# Optimizing an antibody Fv against a bacterial PH domain, change by change

The target is a PH domain-containing protein from Mucilaginibacter.

Target sequence: MAITAKRIPLVLKYFGESASEGAYTKIITEDNKHEYEELLHYLQSDEIPLIVCRLNTGDWTLLTTHRVLSMNSEGLRIMNHAELTYCDVDRKWEIANRARSLADFSKIVLRDVNNKTFTLTIEKGYPMGGFLNALSFIQGLFPKEK

Starting antibody, heavy then light variable domain, each numbered sequentially from 1: VH: QVQLQESGAEVMKPGASVKISCKATGYKFTSYKIEWMKQRPGGGLEYIGEIRPLIGLAYYNEKFKGKATFTADTSSNTAYMQLSSLTSEDSAVYYCARDDLLFDYWGQGTTLTVSS VL: DIELTQSPATLSVTPGDSVSLSCRASQSVDDYLHWYQQKSHEPPRLLIKYAKFLLSGIPSRFSGSGSGTDFTLSINSVETEDFGMYFCGQRFNKPYTFGGGTKLEIK

This is the structural model for those sequences.
Amino acid sequence: MAITAKRIPLVLKYFGESASEGAYTKIITEDNKHEYEELLHYLQSDEIPLIVCRLNTGDWTLLTTHRVLSMNSEGLRIMNHAELTYCDVDRKWEIANRARSLADFSKIVLRDVNNKTFTLTIEKGYPMGGFLNALSFIQGLFPKEK
Amino acid sequence: QVQLQESGAEVMKPGASVKISCKATGYKFTSYKIEWMKQRPGGGLEYIGEIRPLIGLAYYNEKFKGKATFTADTSSNTAYMQLSSLTSEDSAVYYCARDDLLFDYWGQGTTLTVSS
Amino acid sequence: DIELTQSPATLSVTPGDSVSLSCRASQSVDDYLHWYQQKSHEPPRLLIKYAKFLLSGIPSRFSGSGSGTDFTLSINSVETEDFGMYFCGQRFNKPYTFGGGTKLEIK
């Protein structure tokens, strides 16, 4: 199941549009998609990239119409939107790493229908909040069976 | 410093609707979600759901879909929960809350009594 | 939904006793379990986050242990201010859920 073309503007609105972009976090457009060709190789033929946070070449998160893809030193992790059952700030990690406020948050924990869990690292500030808002909206779009 | 001030106690008849307010002070209202909980006599706590005030995005516990509706007014830093089609099962204390890293912040609670 | 079962429902003790309160989850919540205290006419107060992290300002006689499905709140040498209700709550998955509570009362 994928986000329909009709709903793409809502995902971008919940992200916060350009107001939630940052140094590393961008909405992907026809004008800038060439900057992300290495990441876009992972996409299926009908899959549309929406929002990217690329902290560096080995540490990035890509939100698409179908999935969240996240690369880090442990490899590629993938969360299909239809399987996403939980997303929020990874408060356990943030406490352990002495974050003081929302502005310091950079970790979003995701869980799937089988309780498999992984954590995204997103550029702190407005990009982090925007990414979480977009994922929270997406989580509510797909019916979940067990 | 951080404070959540709820509206006062309510006595309502079955079938009515009620709107409980939760005014936030001491922090940036749009930066944190507001959660809502129900506590019936005898002590049981239930999570009703939450709202992200900046964008008005709500999550509802399935048990409360159709019963509870969340809104937020960012100009007054106030979150609202409306409970519809009241029954005696809705008689409880209702809390709003905001979680933080080292503390949680709860409103003082709003007692709702639905009497036939 | 993840069910949390607290036991015992009521625990009657004399100040100075040491006690343990149990919380059991219907499925693993890892260590995403929190403990709350509630006194009459007050909102709940968070004591312990993530099974074992004592919040600032909570006396060191409180401690928590466990992971997965079995969790324990311990109070070493109960003081008169400790009487009241104790709840566990999980934030592993939505909807968030709470245990039914344990009432700690004076014998």

Nothing here was tested in the lab: the structures and the effects on binding are all a model's predictions.

## 1. Light Y50D

The first mutant carried a single change to the starting antibody, which was the incumbent at this point: light Y50D, in CDR-L2. Predicted binding was weaker, so the starting antibody stayed the incumbent.

Light Y50 packed on the target's R91, K92 and I95, and its side chain also hydrogen-bonded to the backbone of K92. With D50, the model could not settle on a reliable placement against the target, so the new contacts can't be read. Aspartate's negative charge might look welcome beside R91 and K92. A likely reason it fell short is that it is small and has no aromatic ring, so it can't replace the packing tyrosine provided.

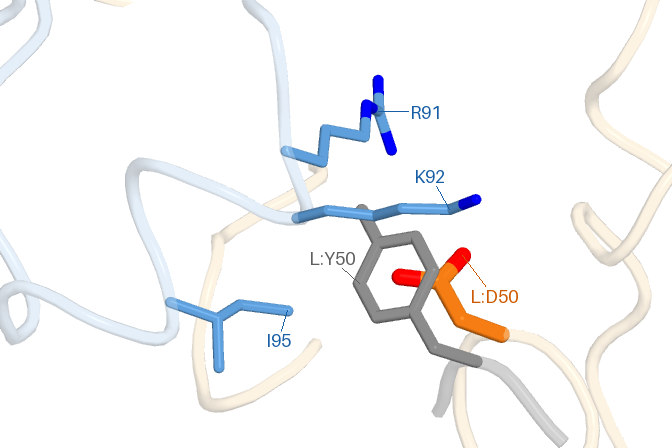
Light Y50D, with the old side chain in gray, the new one in orange and the target's R91, K92 and I95 in blue. Dashes in these pictures mark polar contacts in a single prediction; only those that persist from model to model count as bonds in the text.

## 2. Light Y50F and light Y96N

This mutant combined two light-chain changes, Y50F in CDR-L2 and Y96N in CDR-L3. The model predicted weaker binding than the incumbent's, and neither change was kept.

In the incumbent, light Y50 made the contacts described above, while light Y96 packed on the target's Y86 and hydrogen-bonded to it. No trustworthy arrangement came out for the mutant, so what F50 and N96 did is unknown. Phenylalanine keeps the ring of Y50 but drops its hydroxyl, and asparagine stays polar at 96 but loses the ring. Either loss could plausibly hurt, and since the changes came together, the blame can't be divided.

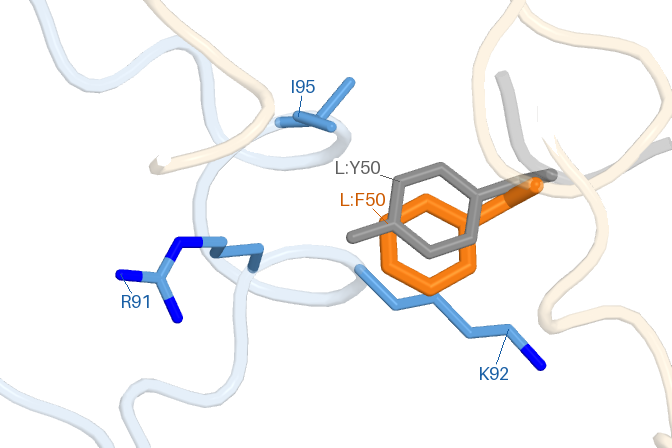
Light Y50F, shown with the target's R91, K92 and I95.

## 3. Heavy L101A and light F92I

One change fell in each chain here: heavy L101A in CDR-H3 and light F92I in CDR-L3. Predicted binding came out weaker, and the incumbent was unchanged.

Heavy L101 packed on the target's R91, I95, A99 and F105, a largely nonpolar set of neighbors. Light F92 packed on R111 and N115, and its backbone hydrogen-bonded to R111. The model gave no dependable position for the mutant. Alanine is much smaller than leucine, and isoleucine lacks phenylalanine's ring, so both changes probably cost some packing. Which one mattered more is open.

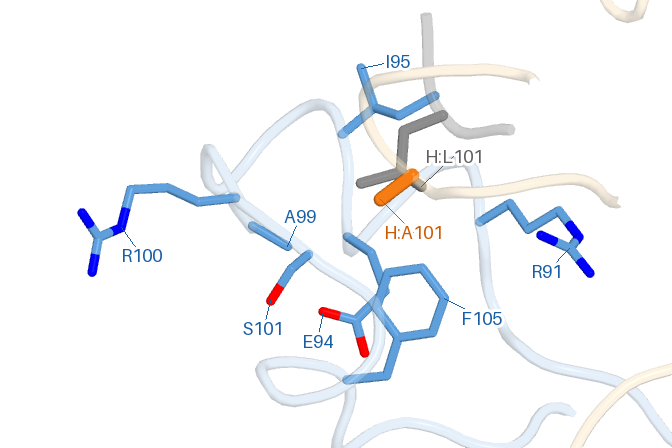
Heavy L101A, shown with target residues including R91, I95, A99 and F105.

## 4. Light F92W

Light F92W, in CDR-L3, was tried alone. Predicted binding was about the same as the incumbent's, and the change was not carried forward.

W92 kept everything F92 had: packing on the target's R111 and N115, and the hydrogen bond from its own backbone to R111. It also added a hydrogen bond to N115. The likely reading is that one large aromatic side chain stood in for another. The extra hydrogen bond brought no predicted gain, a reminder that a longer contact list need not mean a better binder.

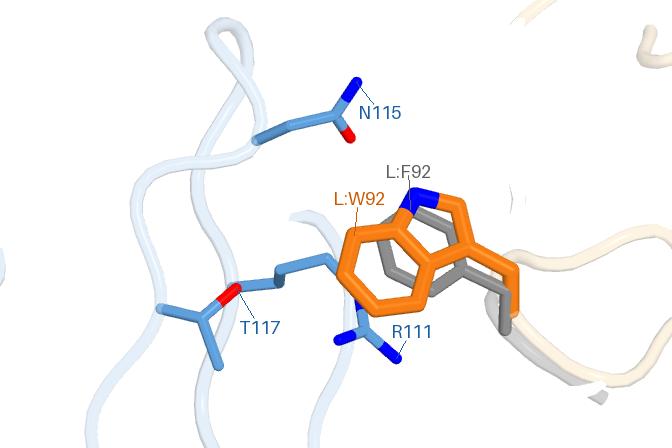
Light F92W, shown with the target's R111, N115 and T117.

## 5. Heavy L101Q and light Y96K

Two positions seen earlier came back with new residues: heavy L101Q in CDR-H3 and light Y96K in CDR-L3. The prediction was weaker binding, so both were dropped.

The incumbent's heavy L101 packed on the target's R91, I95, A99 and F105, and light Y96 both packed on and hydrogen-bonded to Y86. Once again the mutant had no reliable placement to compare. Glutamine is closer to leucine in size than alanine is, but it is polar, which probably suits the nonpolar I95, A99 and F105 poorly. Lysine at light 96 gives up an aromatic ring as well, so the result belongs to the pair.

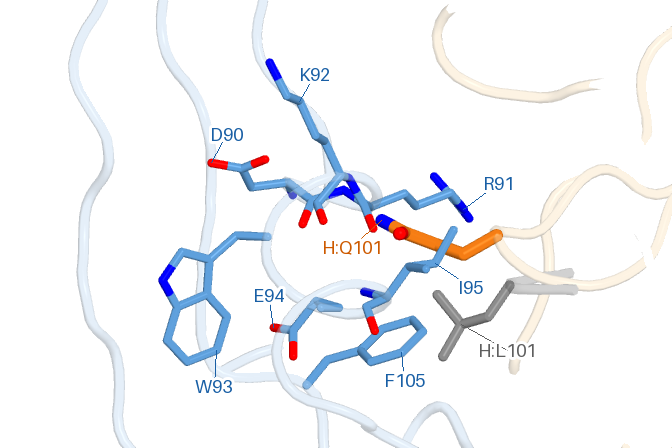
Heavy L101Q laid onto the earlier design's pose, shown with target residues including R91, I95 and F105.

## 6. Heavy A58V and light K94Q

This mutant paired heavy A58V, in CDR-H2, with light K94Q, in CDR-L3. It was predicted to bind more weakly, and the incumbent held.

Heavy A58 had no lasting contact with the target, while light K94 packed on the target's Y86. Neither new residue could be placed with confidence. The contacts don't explain this result: valine is only modestly larger than alanine, and glutamine keeps a fairly long, polar side chain while losing lysine's charge. Nothing here shows which change did the harm.

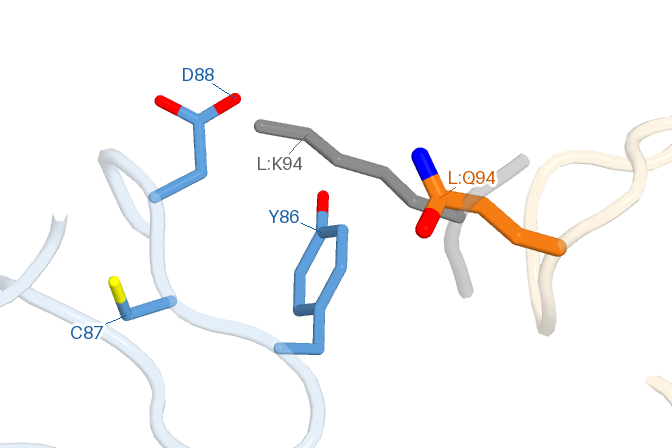
Light K94Q, shown with the target's Y86, C87 and D88.

## 7. Heavy D99V

Heavy D99V, in CDR-H3, was a single change. Predicted binding was weaker, and D99 stayed.

Heavy D99 formed a salt bridge with the target's R91. The model offered no firm placement for V99, but valine has no charge and cannot form that salt bridge. Its loss is the probable reason for the drop, and because the change was made alone, the result bears directly on this position.

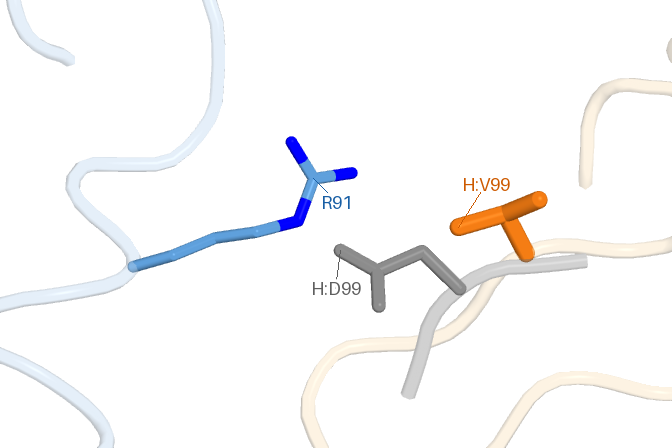
Heavy D99V, shown with the target's R91.

## 8. Heavy S31D

Next came heavy S31D, in CDR-H1. Predicted binding was stronger, so this mutant became the incumbent.

Heavy S31 had made only a marginal contact with the target's L102, whereas D31 packed on it. Nearby, heavy Y32 began packing on L102 too, while light Y50 lost its packing on I95. The contacts explain this only in part. Aspartate is larger than serine and may reach L102 better, but a charged side chain is not an obvious partner for leucine.

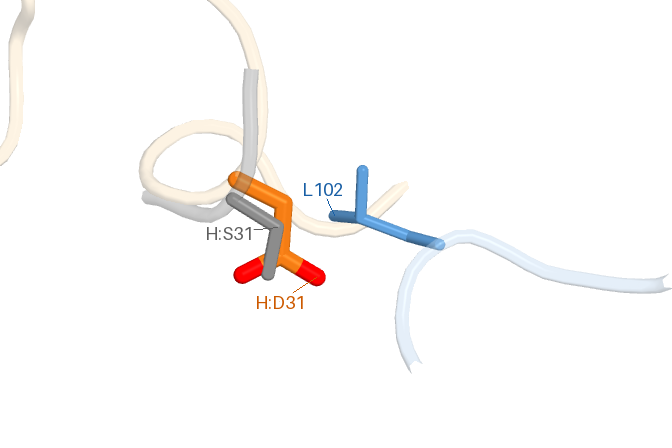
Heavy S31D, shown with the target's L102.

## 9. Heavy I55V

Heavy I55V, in CDR-H2, was added to the S31D mutant. The model predicted stronger binding again, and the double mutant became the incumbent.

V55 packed on the target's Y14 and N133, just as I55 had. Elsewhere, contacts were lost: heavy Y32 no longer packed on L102, and light Q27 lost a hydrogen bond to N115. Nothing in these contacts accounts for the gain. Valine is slightly smaller and still nonpolar, so the safest conclusion is that this spot tolerates the trim.

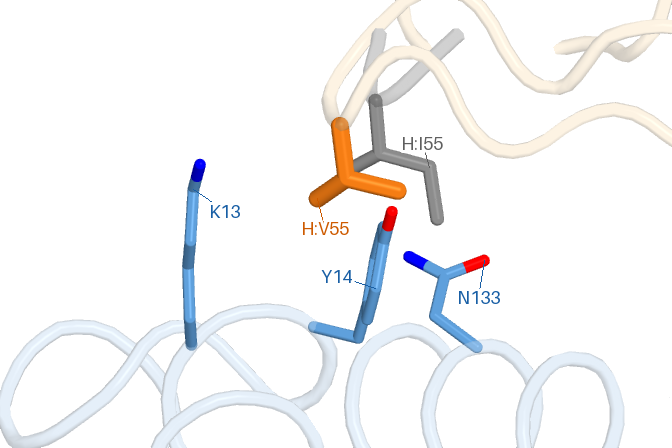
Heavy I55V, shown with the target's K13, Y14 and N133.

## 10. Heavy R52Y

Heavy R52Y, also in CDR-H2, was tried alone on the new incumbent. Predicted binding was far weaker, and R52 was retained.

In the incumbent, heavy R52 formed a salt bridge with the target's D88, packed on L132 and hydrogen-bonded to S136. Y52 had no position the model could stand behind. Tyrosine can pack and hydrogen-bond, but it lacks arginine's positive charge, so losing the attraction to D88 is a likely cause of the large drop.

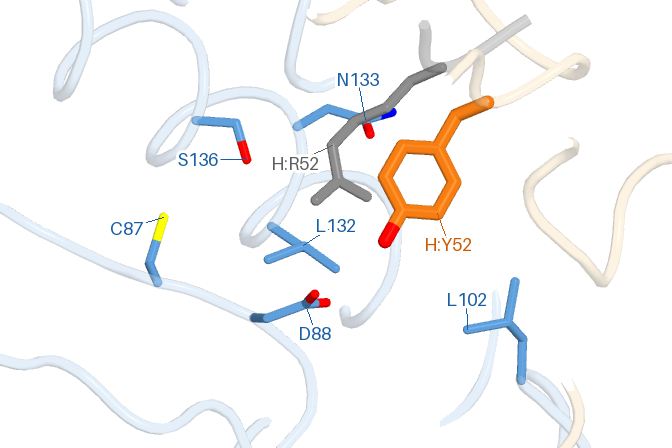
Heavy R52Y, shown with target residues including D88, L132 and S136.

## 11. Light Y32V

Light Y32V, in CDR-L1, was another single change. It made predicted binding far weaker, and the incumbent was kept.

Light Y32 packed on the target's K92. V32 had no steady contact with the target at all. Valine is smaller and has no aromatic ring, and an aromatic face often pairs well with a lysine side chain, so the lost packing probably explains the result.

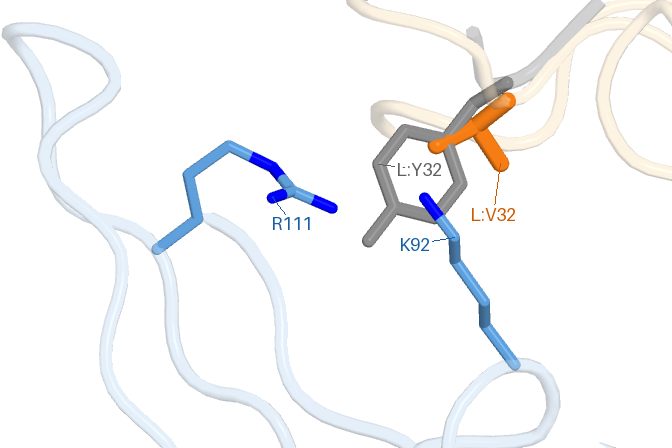
Light Y32V, shown with the target's K92 and R111.

## 12. Heavy L102Y

Heavy L102Y, in CDR-H3, sat right beside the L101 tested earlier. Predicted binding was stronger, and Y102 joined the incumbent.

Heavy L102 had packed on the target's I95. Y102 kept that packing and added a hydrogen bond from its side chain to the backbone of A99. Tyrosine offers both a ring for packing and a polar hydroxyl, and that combination is a reasonable explanation for the gain.

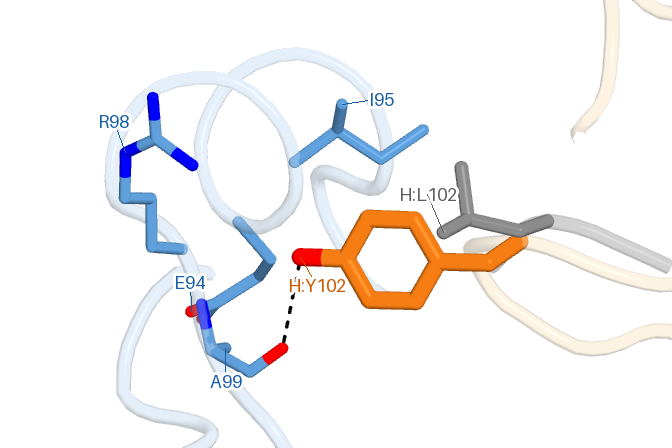
Heavy L102Y, shown with the target's E94, I95, R98 and A99.

## 13. Light N93L and light K94Q

Two neighboring CDR-L3 changes came together: light N93L and light K94Q, the latter seen before alongside heavy A58V. This time predicted binding was stronger, and both were carried forward.

Light N93 had hydrogen-bonded to the target's N115; L93 instead packed on R111 and N115. Q94 packed on Y86, as K94 had. Farther away, heavy Y32 again packed on L102, heavy R52 gained a hydrogen bond to the backbone of C87, and heavy L54 packed on Y14. Heavy E50 no longer sat close to the like-charged D88. On the other side, heavy K28 lost a hydrogen bond to Y126, and heavy R52 lost its packing on L132. The broader packing of L93 may have helped, but the pair shares the credit.

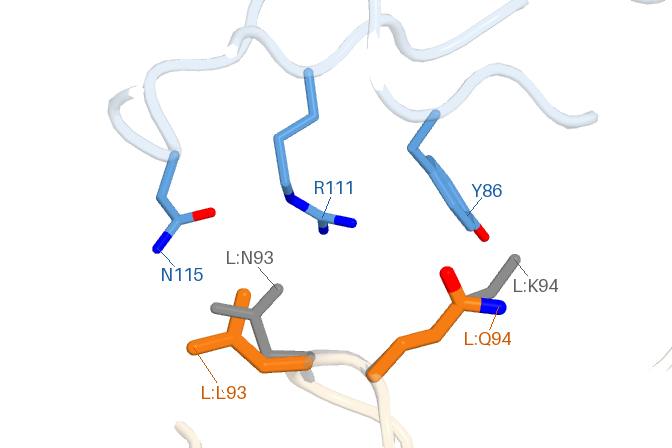
Light N93L and K94Q, with the old binder laid onto the new pose, shown with the target's Y86, R111 and N115.

## 14. Light Y50D, revisited

The change from the first trial, light Y50D, was repeated on the much-altered incumbent. Predicted binding was far weaker, and Y50 stayed.

Here light Y50 packed on the target's R91, K92 and I95, without the hydrogen bond to the K92 backbone seen in the starting antibody. D50 again had no dependable placement. As before, the likely problem is the loss of a large aromatic side chain, which a negative charge did not make up for.

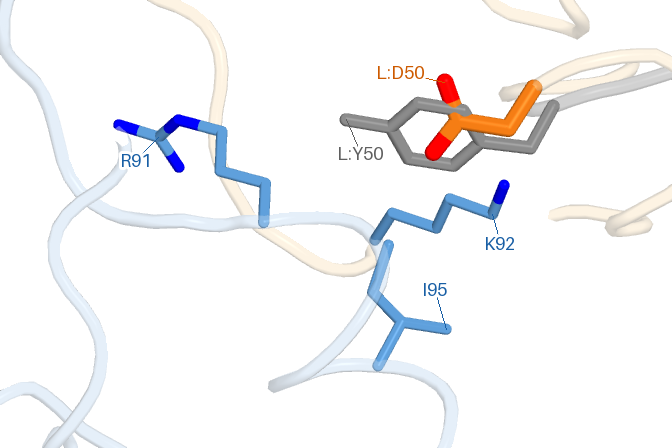
Light Y50D in the later design, shown with the target's R91, K92 and I95.

## The final design

The last incumbent is the overall best, with predicted binding far stronger than the starting antibody's. It carries heavy S31D, I55V and L102Y, and light N93L and K94Q.

Final antibody, heavy then light variable domain: VH: QVQLQESGAEVMKPGASVKISCKATGYKFTDYKIEWMKQRPGGGLEYIGEIRPLVGLAYYNEKFKGKATFTADTSSNTAYMQLSSLTSEDSAVYYCARDDLYFDYWGQGTTLTVSS VL: DIELTQSPATLSVTPGDSVSLSCRASQSVDDYLHWYQQKSHEPPRLLIKYAKFLLSGIPSRFSGSGSGTDFTLSINSVETEDFGMYFCGQRFLQPYTFGGGTKLEIK

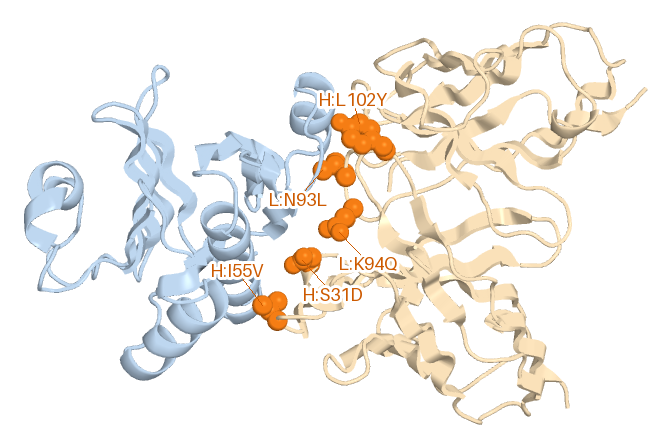
The whole final complex, with the target in pale blue, the binder in pale orange and the side chains that differ from the start as orange spheres.

## What this target wants from a binder

The predictions favor matching charge to charge. Heavy D99 pairs with the target's R91 and heavy R52 with D88, and replacing either with an uncharged residue was predicted to hurt. Light D31 and heavy K33 form salt bridges with K92 and D88, but neither was tested.

Around R91 and K92, the light chain appears to need aromatic side chains as well. Y50 was worse as aspartate in both backgrounds, and Y32 was far worse as valine. Whether Y50 needs its hydroxyl is unsettled, because phenylalanine was tried only with another change.

Near I95, A99 and F105, the predictions favor a sizeable nonpolar residue at heavy 101, though alanine and glutamine there each came with a second change. Next door, tyrosine at heavy 102 was preferred to leucine. Valine suits heavy 55, and aspartate suits heavy 31, for reasons the contacts don't fully show.

In CDR-L3, phenylalanine and tryptophan looked interchangeable at light 92. Leucine at 93 with glutamine at 94 was favorable as a pair, but glutamine at 94 also appeared in a weaker mutant, so its own effect is unknown. Light Y96 contacts Y86, and both replacements were in weaker mutants, each with a partner change, so keeping it is the cautious choice.

What the predictions advise against most clearly is removing the charge at heavy 52 or 99, or the aromatic ring at light 32 or 50.